# Designing a minibinder for a molybdenum cofactor biosynthesis protein

The target is the molybdopterin-guanine dinucleotide biosynthesis adapter protein. Its site comprises a helix near the end of the chain, neighbouring strands and the loops around them.

Target sequence: MVKVLQVVGYKKSGKTTTMNQIIKQLKSLNYHVAVVKHHGEIGGQEIDIPQSRDHITYIESGADESIVQGYQYIHKLRRNAALELEMIINEEVTCKDIVLVEGYKAARYDKIVLYNNEEDKQTLSQLSNIVLMVDTSVDSEAVIYEFIQSWVGDTRETF

Starting binder, 85 residues: SRKTGTISLRLSPAQAKSPQLREAVFNYFLRQVNRFLVKMGIFPEDQQEYDPAEFEKLIAEGRLEITAEENPDGTLDLTARAKKN

Modelled complex:
């Protein structure tokens, strides 16, 4: 079964830094890691992909999927069918050890919650399945590192 | 038969000696115990969140025991033992 962890917080709470730290840690432990991010800009603008108009025009012409092979990376565009996060994880993610999710506050996976002030802490403490609340206004790298070591370590179950 | 079951988690010495990490890992462990109790059929499938009152009820009934044991190497073993009946 794939393991899913969300990293949630408001703007400038350190989500990107924390995501990258966790990715590096998990890769050092030889896990395959996929990332899912919610693009939640008000106004419904698509992600800005400068200089790649052909890629987008193929989708606009009706293609269901467009793949561009670069030197180091593959870029894939797929028509958004308004999928729920669970369906994205099950159907679009191909790398299946661990899925890290940035955002999707309403989803009910294990989540690390980042805050840098008391008001945000109080508001975000109401989210489901919080496994760690982290004050990013102080040095939090070690706390996150040690927690992830435990989170990836399996419990032992005996029946 | 799944009449009884045990779930455990070991904290490293670094986790065990840090009060903040002990609390975070212990709270994580309690959530895993909740999922384990669902797997055993003690909690219904839709009980996804840890509720301290439900755990206290099981403990008072003798159906759940949670222990912490310090080891000589500085690790800490968290164990929950559960009975279906």
């Amino acid at each position: 079964m794939v393991k899913v962890l969300q990293v949630v917080g408001y703007k400038k709470s350190g989500k990107t830094t924390t995501m990258n730290q966790i990715i590096k840690q998990l890769k050092s432990l030889n896990y395959h890691v996929a990332v899912v991010k919610h693009h939640g800009e008000i106004g419904g603008q698509e992600i800005d992909i400068p200089q790649s108009r052909d890629h987008i025009t193929y989708i606009e012409s009706g293609a269901d999927e467009s793949i561009v092979q670069g030197y180091q990376y593959i870029h894939k565009l797929r028509r958004n069918a308004a999928l729920e996060l669970e369906m994205i994880i099950n159907e679009e993610v191909t790398c299946k050890d661990i899925v890290l999710v940035e955002g999707y506050k309403a989803a009910r996976y294990d989540k690390i919650v980042l805050y840098n002030n008391e008001e945000d802490k109080q508001t975000l403490s109401q989210l489901s399945n919080i496994v760690l609340m982290v004050d990013t206004s102080v040095d939090s790298e070690a706390v996150i590192y040690e927690f992830i070591q435990s989170w990836v370590g399996d419990t032992r179950e005996t029946f | 038969s799944r009449k009884t079951g045990t779930i455990s988690l070991r904290l490293s010495p670094a986790q065990a000696k840090s009060p903040q990490l002990r609390e975070a890992v212990f709270n994580y462990f309690l959530r895993q115990v909740n999922r384990f109790l669902v797997k055993m059929g003690i909690f219904p499938e839709d009980q996804q969140e840890y509720d301290p009152a439900e755990f206290e009820k099981l403990i008072a009934e003798g159906r759940l025991e949670i222990t912490a044991e310090e080891n000589p190497d500085g690790t800490l073993d968290l164990t929950a033992r559960a009975k279906k009946n």

All structures and outcomes here are computed predictions about the interface, not measurements. Substitutions are always in the binder, and each design builds on the running best, initially the starting sequence.

## 1. Y28S+K39D

In the binder's second helix, Tyr28 lies against target Val131, Phe147 and Trp151 and hydrogen-bonds to the Trp151 backbone. Binder Lys39 forms a salt bridge with target Glu157. Where does Y28S+K39D stand relative to the running best?

It falls behind in predicted binding, and the binder cannot be placed reliably. Losing the aromatic ring, bringing two negative charges together, or both could be responsible.

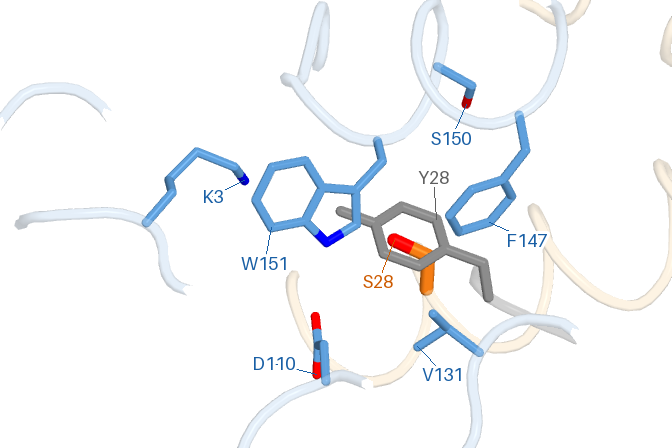
Y28S is shown with the old side chain gray, the new one orange and target residues, including Val131, Phe147 and Trp151, blue. Throughout, dashed lines are the polar contacts of just the one model drawn; some don't hold up in repeat predictions, and the text doesn't count them.

## 2. R35V

On the same helix, Arg35 makes a salt bridge with target Asp110. Might R35V be expected to bind more poorly?

No; predicted binding is similar, and the running best stays. Valine makes no lasting contact, so this salt bridge appears dispensable.

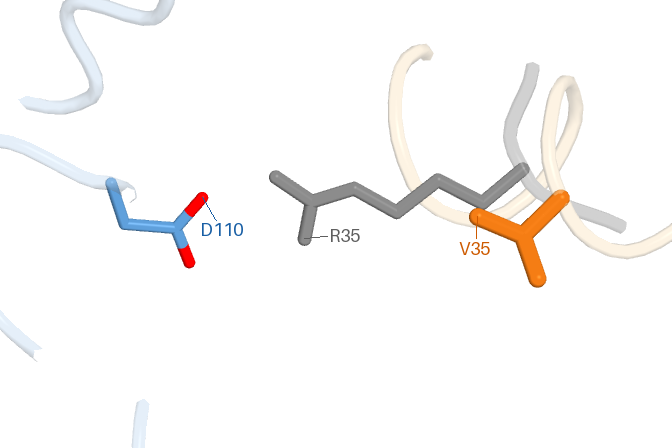
R35V is shown with target Asp110.

## 3. S8T+Q48S

Ser8, in the binder's first strand, pairs backbone to backbone with target Arg156, while binder loop residue Gln48 grazes target Arg108 and Asn129. What's the verdict on S8T+Q48S?

No real change is predicted, and neither is kept. Thr8 preserves the pairing, which needs only main-chain atoms. Ser48 hydrogen-bonds to target Arg108 without evident benefit.

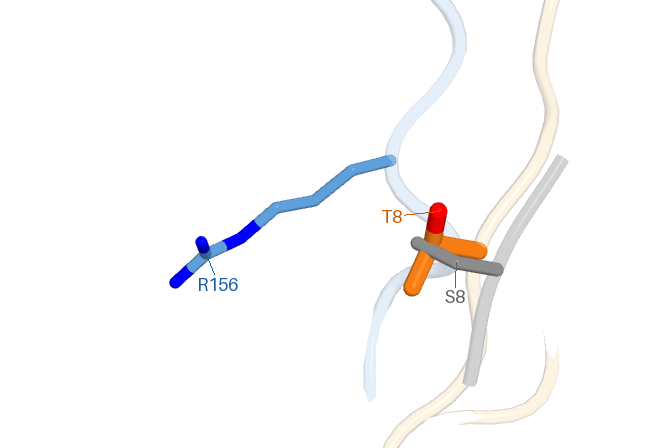
S8T is shown with target Arg156.

## 4. E65T

Glu65, in the binder's second strand, has no consistent contact with the target. Does E65T impair binding?

No; modelled binding is intact, probably because threonine also stays clear of the target. The running best is unchanged.

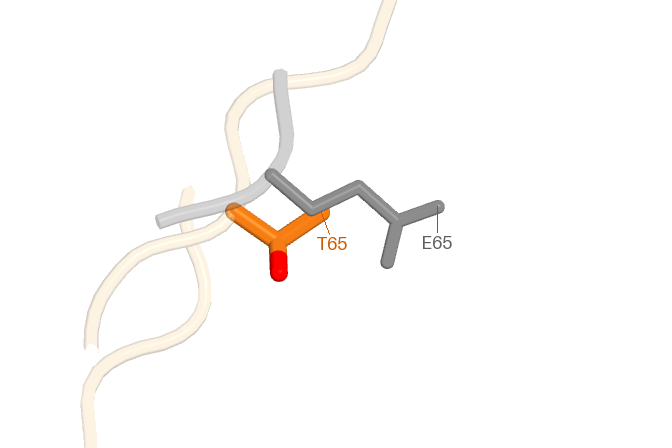
E65T is shown with no target residue near enough to draw.

## 5. F36Y

Phe36, in the binder's second helix, rests against target Glu157 and Phe159. How does binding shift, if at all, with F36Y?

Predicted binding shifts downward, and the binder's position becomes uncertain. The added hydroxyl may be awkward in this particular design, but no contacts are available to show why.

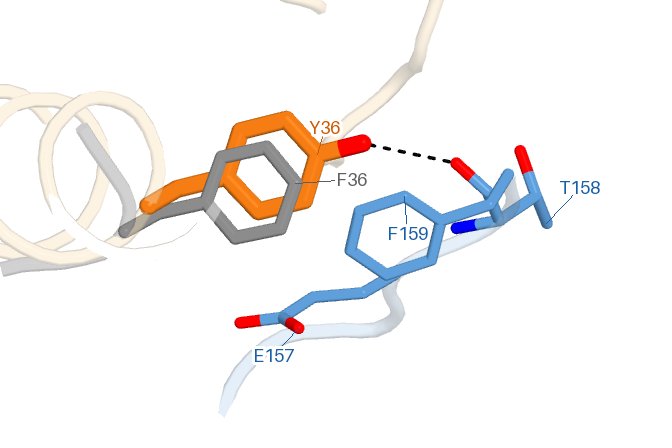
F36Y is shown with target Glu157, Thr158 and Phe159.

## 6. A14I+A24G

Ala14, in the binder's first helix, only brushes target Glu146; Ala24, in its second, sits against target Phe147. Where does A14I+A24G stand?

It moves ahead in predicted binding and becomes the running best. Ile14 leans on target Glu146, while Gly24 lightly meets target Val131, Leu132 and Phe147. Binder Gln15 and Gln20 gain hydrogen bonds to target Ser150 and Asp139 respectively, and binder Val25 reaches target Phe147. More bulk in one place and less in another may seat the helices better, though neither substitution can be credited alone.

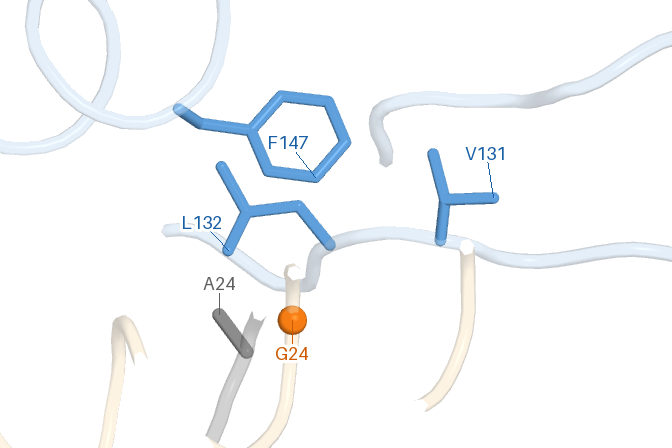
A24G is shown with target Val131, Leu132 and Phe147.

## 7. N27D

Asn27, in the binder's second helix, skims target Ile130 and Val131. Might N27D bind more poorly?

Yes, far poorer binding is expected, with no dependable arrangement of the complex. Aspartate is about the same size, so the likely cost is a charge beside nonpolar residues.

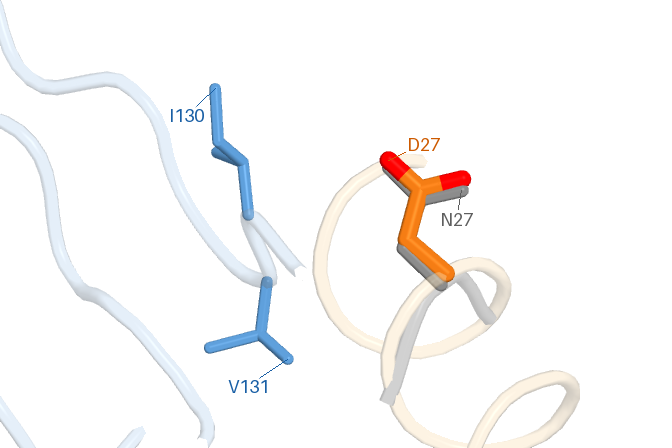
N27D is laid onto the earlier design's pose beside target Ile130 and Val131.

## 8. T6A+Q20A

Thr6, in the binder's first strand, pairs with the backbone of target Thr158. Gln20, in the binder's second helix, hydrogen-bonds to the target's Asp139 and Met133 backbone. What's the verdict on T6A+Q20A?

It is unfavorable, with weaker binding predicted. Ala6 keeps the strand pairing, but Ala20 loses both bonds and merely grazes target Leu132. That loss is the likelier cause, although the pair does not isolate it.

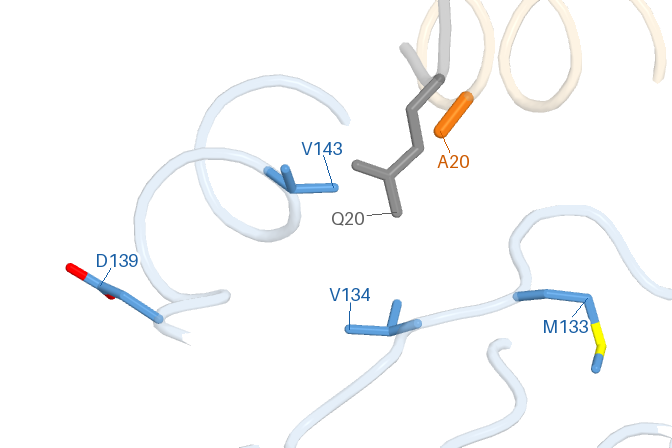
Q20A is shown with target Met133, Val134, Asp139 and Val143.

## 9. Q20T

In the running best, Gln20 still links target Met133 and Asp139. Does Q20T impair binding?

Yes, predicted binding is severely impaired, and the binder finds no clear placement. Threonine is polar but short and branched, so it probably cannot match glutamine's reach.

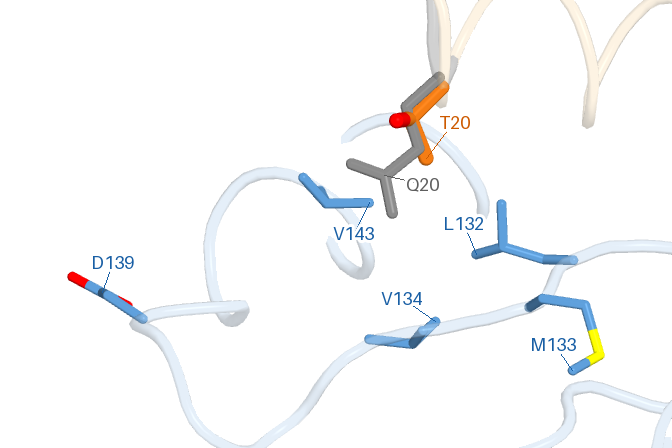
Q20T is shown with target residues including Met133, Asp139 and Val143.

## 10. Y28R+R31E

Binder Tyr28 covers target Val131, Phe147 and Trp151, hydrogen-bonding to the target's Lys3 and Trp151 backbone. One turn along, binder Arg31 forms a salt bridge with target Asp110 and a hydrogen bond with target Asn129. How does binding shift with Y28R+R31E?

It drops sharply in the prediction, leaving no trustworthy picture of the complex. Arginine brings charge to a hydrophobic patch, and glutamate may repel target Asp110; either could contribute.

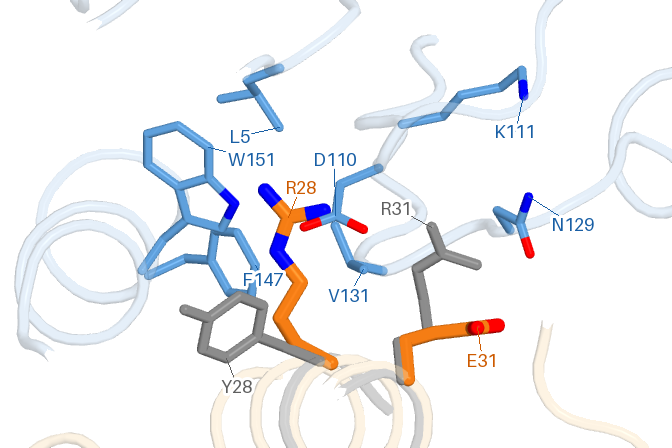
Y28R+R31E is laid onto the earlier design's pose near target Asp110, Asn129, Val131, Phe147 and Trp151.

## 11. G5Y+I14R

Gly5, in the binder's first strand, just reaches target Thr158 and Phe159, and binder Ile14 rests on target Glu146. Where does G5Y+I14R stand?

It trails the running best in modelled binding. Tyr5 lies against target Phe159, and Arg14 adds a salt bridge with target Glu146. However, binder Gln20 loses its bond to target Asp139, and binder Val25 leaves target Phe147. The local gains may come at the expense of the overall fit.

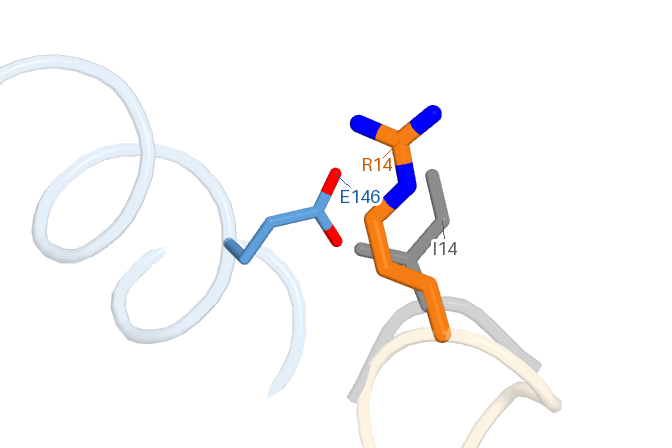
I14R is shown with target Glu146.

## 12. Q20I+G24M

Binder Gln20 bonds to target Met133 and Asp139, while binder Gly24 lies just within reach of target Val131, Leu132 and Phe147. Might Q20I+G24M bind more poorly?

Yes, much poorer binding is expected, and no reliable placement emerges. Isoleucine's side chain cannot hydrogen-bond, and methionine may crowd a close approach; their effects cannot be separated here.

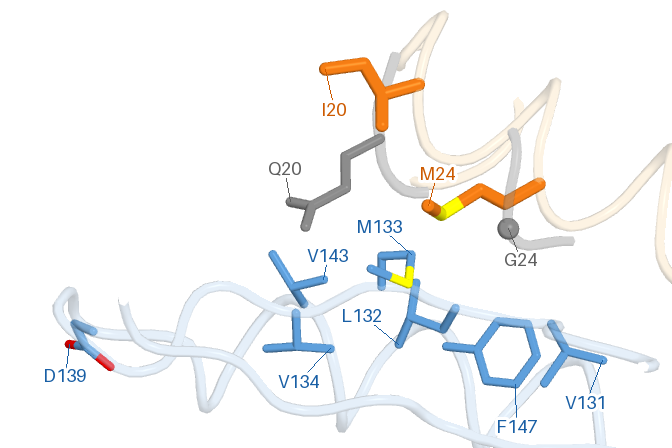
Q20I+G24M is shown with target residues including Leu132, Met133, Asp139 and Phe147.

## 13. Q15T+R31H

Gln15, in the binder's first helix, hydrogen-bonds to the target's Ser150 and Glu146 backbone. Binder Arg31 engages target Asp110 and Asn129. What's the verdict on Q15T+R31H?

The prediction is indifferent, so the running best stays. Thr15 only brushes target Ser150, and His31 retains contact with target Asn129 but has no salt bridge. The lost polar bonds therefore seem nonessential.

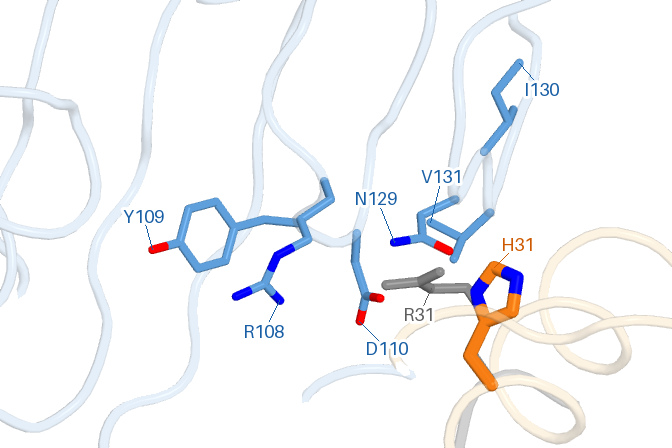
R31H is shown with target residues including Asp110 and Asn129.

## 14. L9K

Leu9, in the binder's first strand, lies against target Thr155. Does L9K impair binding?

No, it greatly improves predicted binding and becomes the running best. Lys9 rests on target Ser150 and hydrogen-bonds to its backbone and to target Thr155. A long side chain ending in an amine probably suits these oxygen atoms better than leucine does.

Elsewhere in the binder, Gln15 trades its bond with target Ser150 for one with target Glu146, Gln32 bonds to target Thr155, and Tyr28 meets target Asp110.

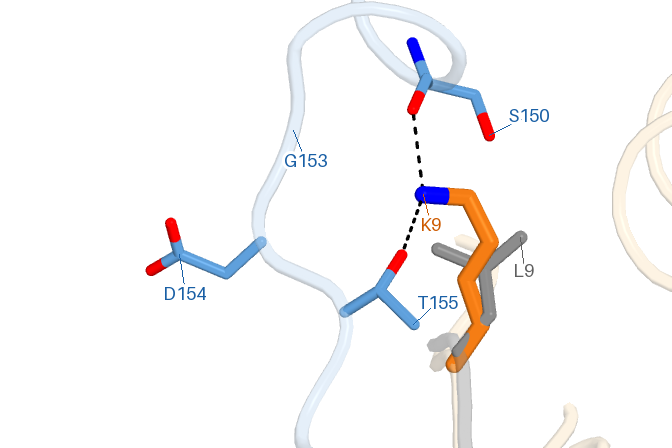
L9K is shown with target Ser150, Gly153, Asp154 and Thr155.

## 15. V25I+Y28F

In the binder's second helix, Val25 touches target Ser150. Binder Tyr28 contacts target Asp110, Val131, Phe147 and Trp151, with hydrogen bonds to the target's Lys3 and Trp151 backbone. How does binding shift with V25I+Y28F?

Predicted binding shifts upward, and both substitutions carry forward. Ile25 adds contact with target Phe147, while Phe28 keeps the ring's contacts without the hydrogen bonds. This suggests that nonpolar coverage matters more than the hydroxyl, though each substitution's share is unknown.

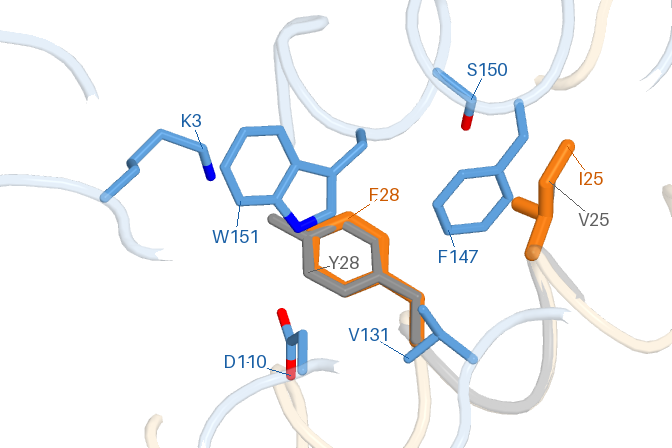
V25I+Y28F is shown with target residues including Val131, Phe147, Ser150 and Trp151.

## 16. F36Y

Binder Phe36 still sits against target Glu157 and Phe159. Where does F36Y stand relative to the present running best?

It is level in predicted binding and is not kept. Tyr36 retains those contacts and hydrogen-bonds to the backbone of target Thr158. Binder Thr6 also gains bonds to that residue, and binder Lys39 meets target Phe159, all without net benefit. Since the same substitution fares worse in design 5, its effect apparently depends on the surrounding sequence.

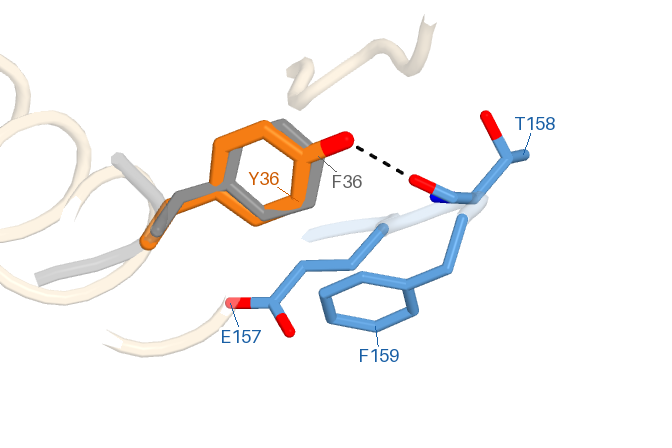
F36Y is shown with target Glu157, Thr158 and Phe159.

## What this target wants

The best binder is design 15, which carries L9K+A14I+A24G+V25I+Y28F. It is predicted to bind far better than the start, with a confidently modelled interface.

Final sequence: SRKTGTISKRLSPIQAKSPQLREGIFNFFLRQVNRFLVKMGIFPEDQQEYDPAEFEKLIAEGRLEITAEENPDGTLDLTARAKKN

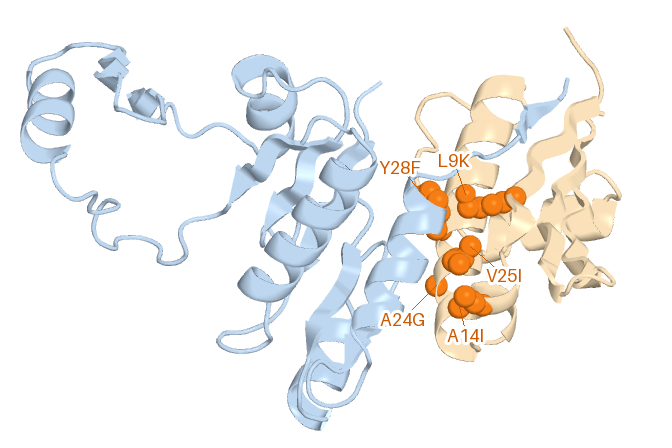
The final complex shows the target in pale blue, the binder in pale orange and side chains that differ from the start as orange spheres.

The predictions favor a binder helix with an aromatic ring at position 28, over target Val131, Phe147 and Trp151, supported by nonpolar side chains at 21 and 25. They favor glutamine at binder position 20, reaching target Met133 and Asp139, and glycine at 24 together with isoleucine at 14. Farther along, binder Phe36, Lys39 and Met40 cover target Glu157 and Phe159.

In the binder's first strand, positions 6 and 8 pair with target Thr158 and Arg156 through the backbone. Lysine is strongly favored over leucine at binder position 9, where it can donate hydrogen bonds to target Ser150 and Thr155.

The predictions argue against a shorter or nonpolar side chain at binder position 20 and aspartate at 27. Paired substitutions also caution, less conclusively, against losing the ring at 28, adding bulk at 24, or placing acids at 31 or 39. An extra salt bridge or hydrogen bond does not by itself ensure better predicted binding.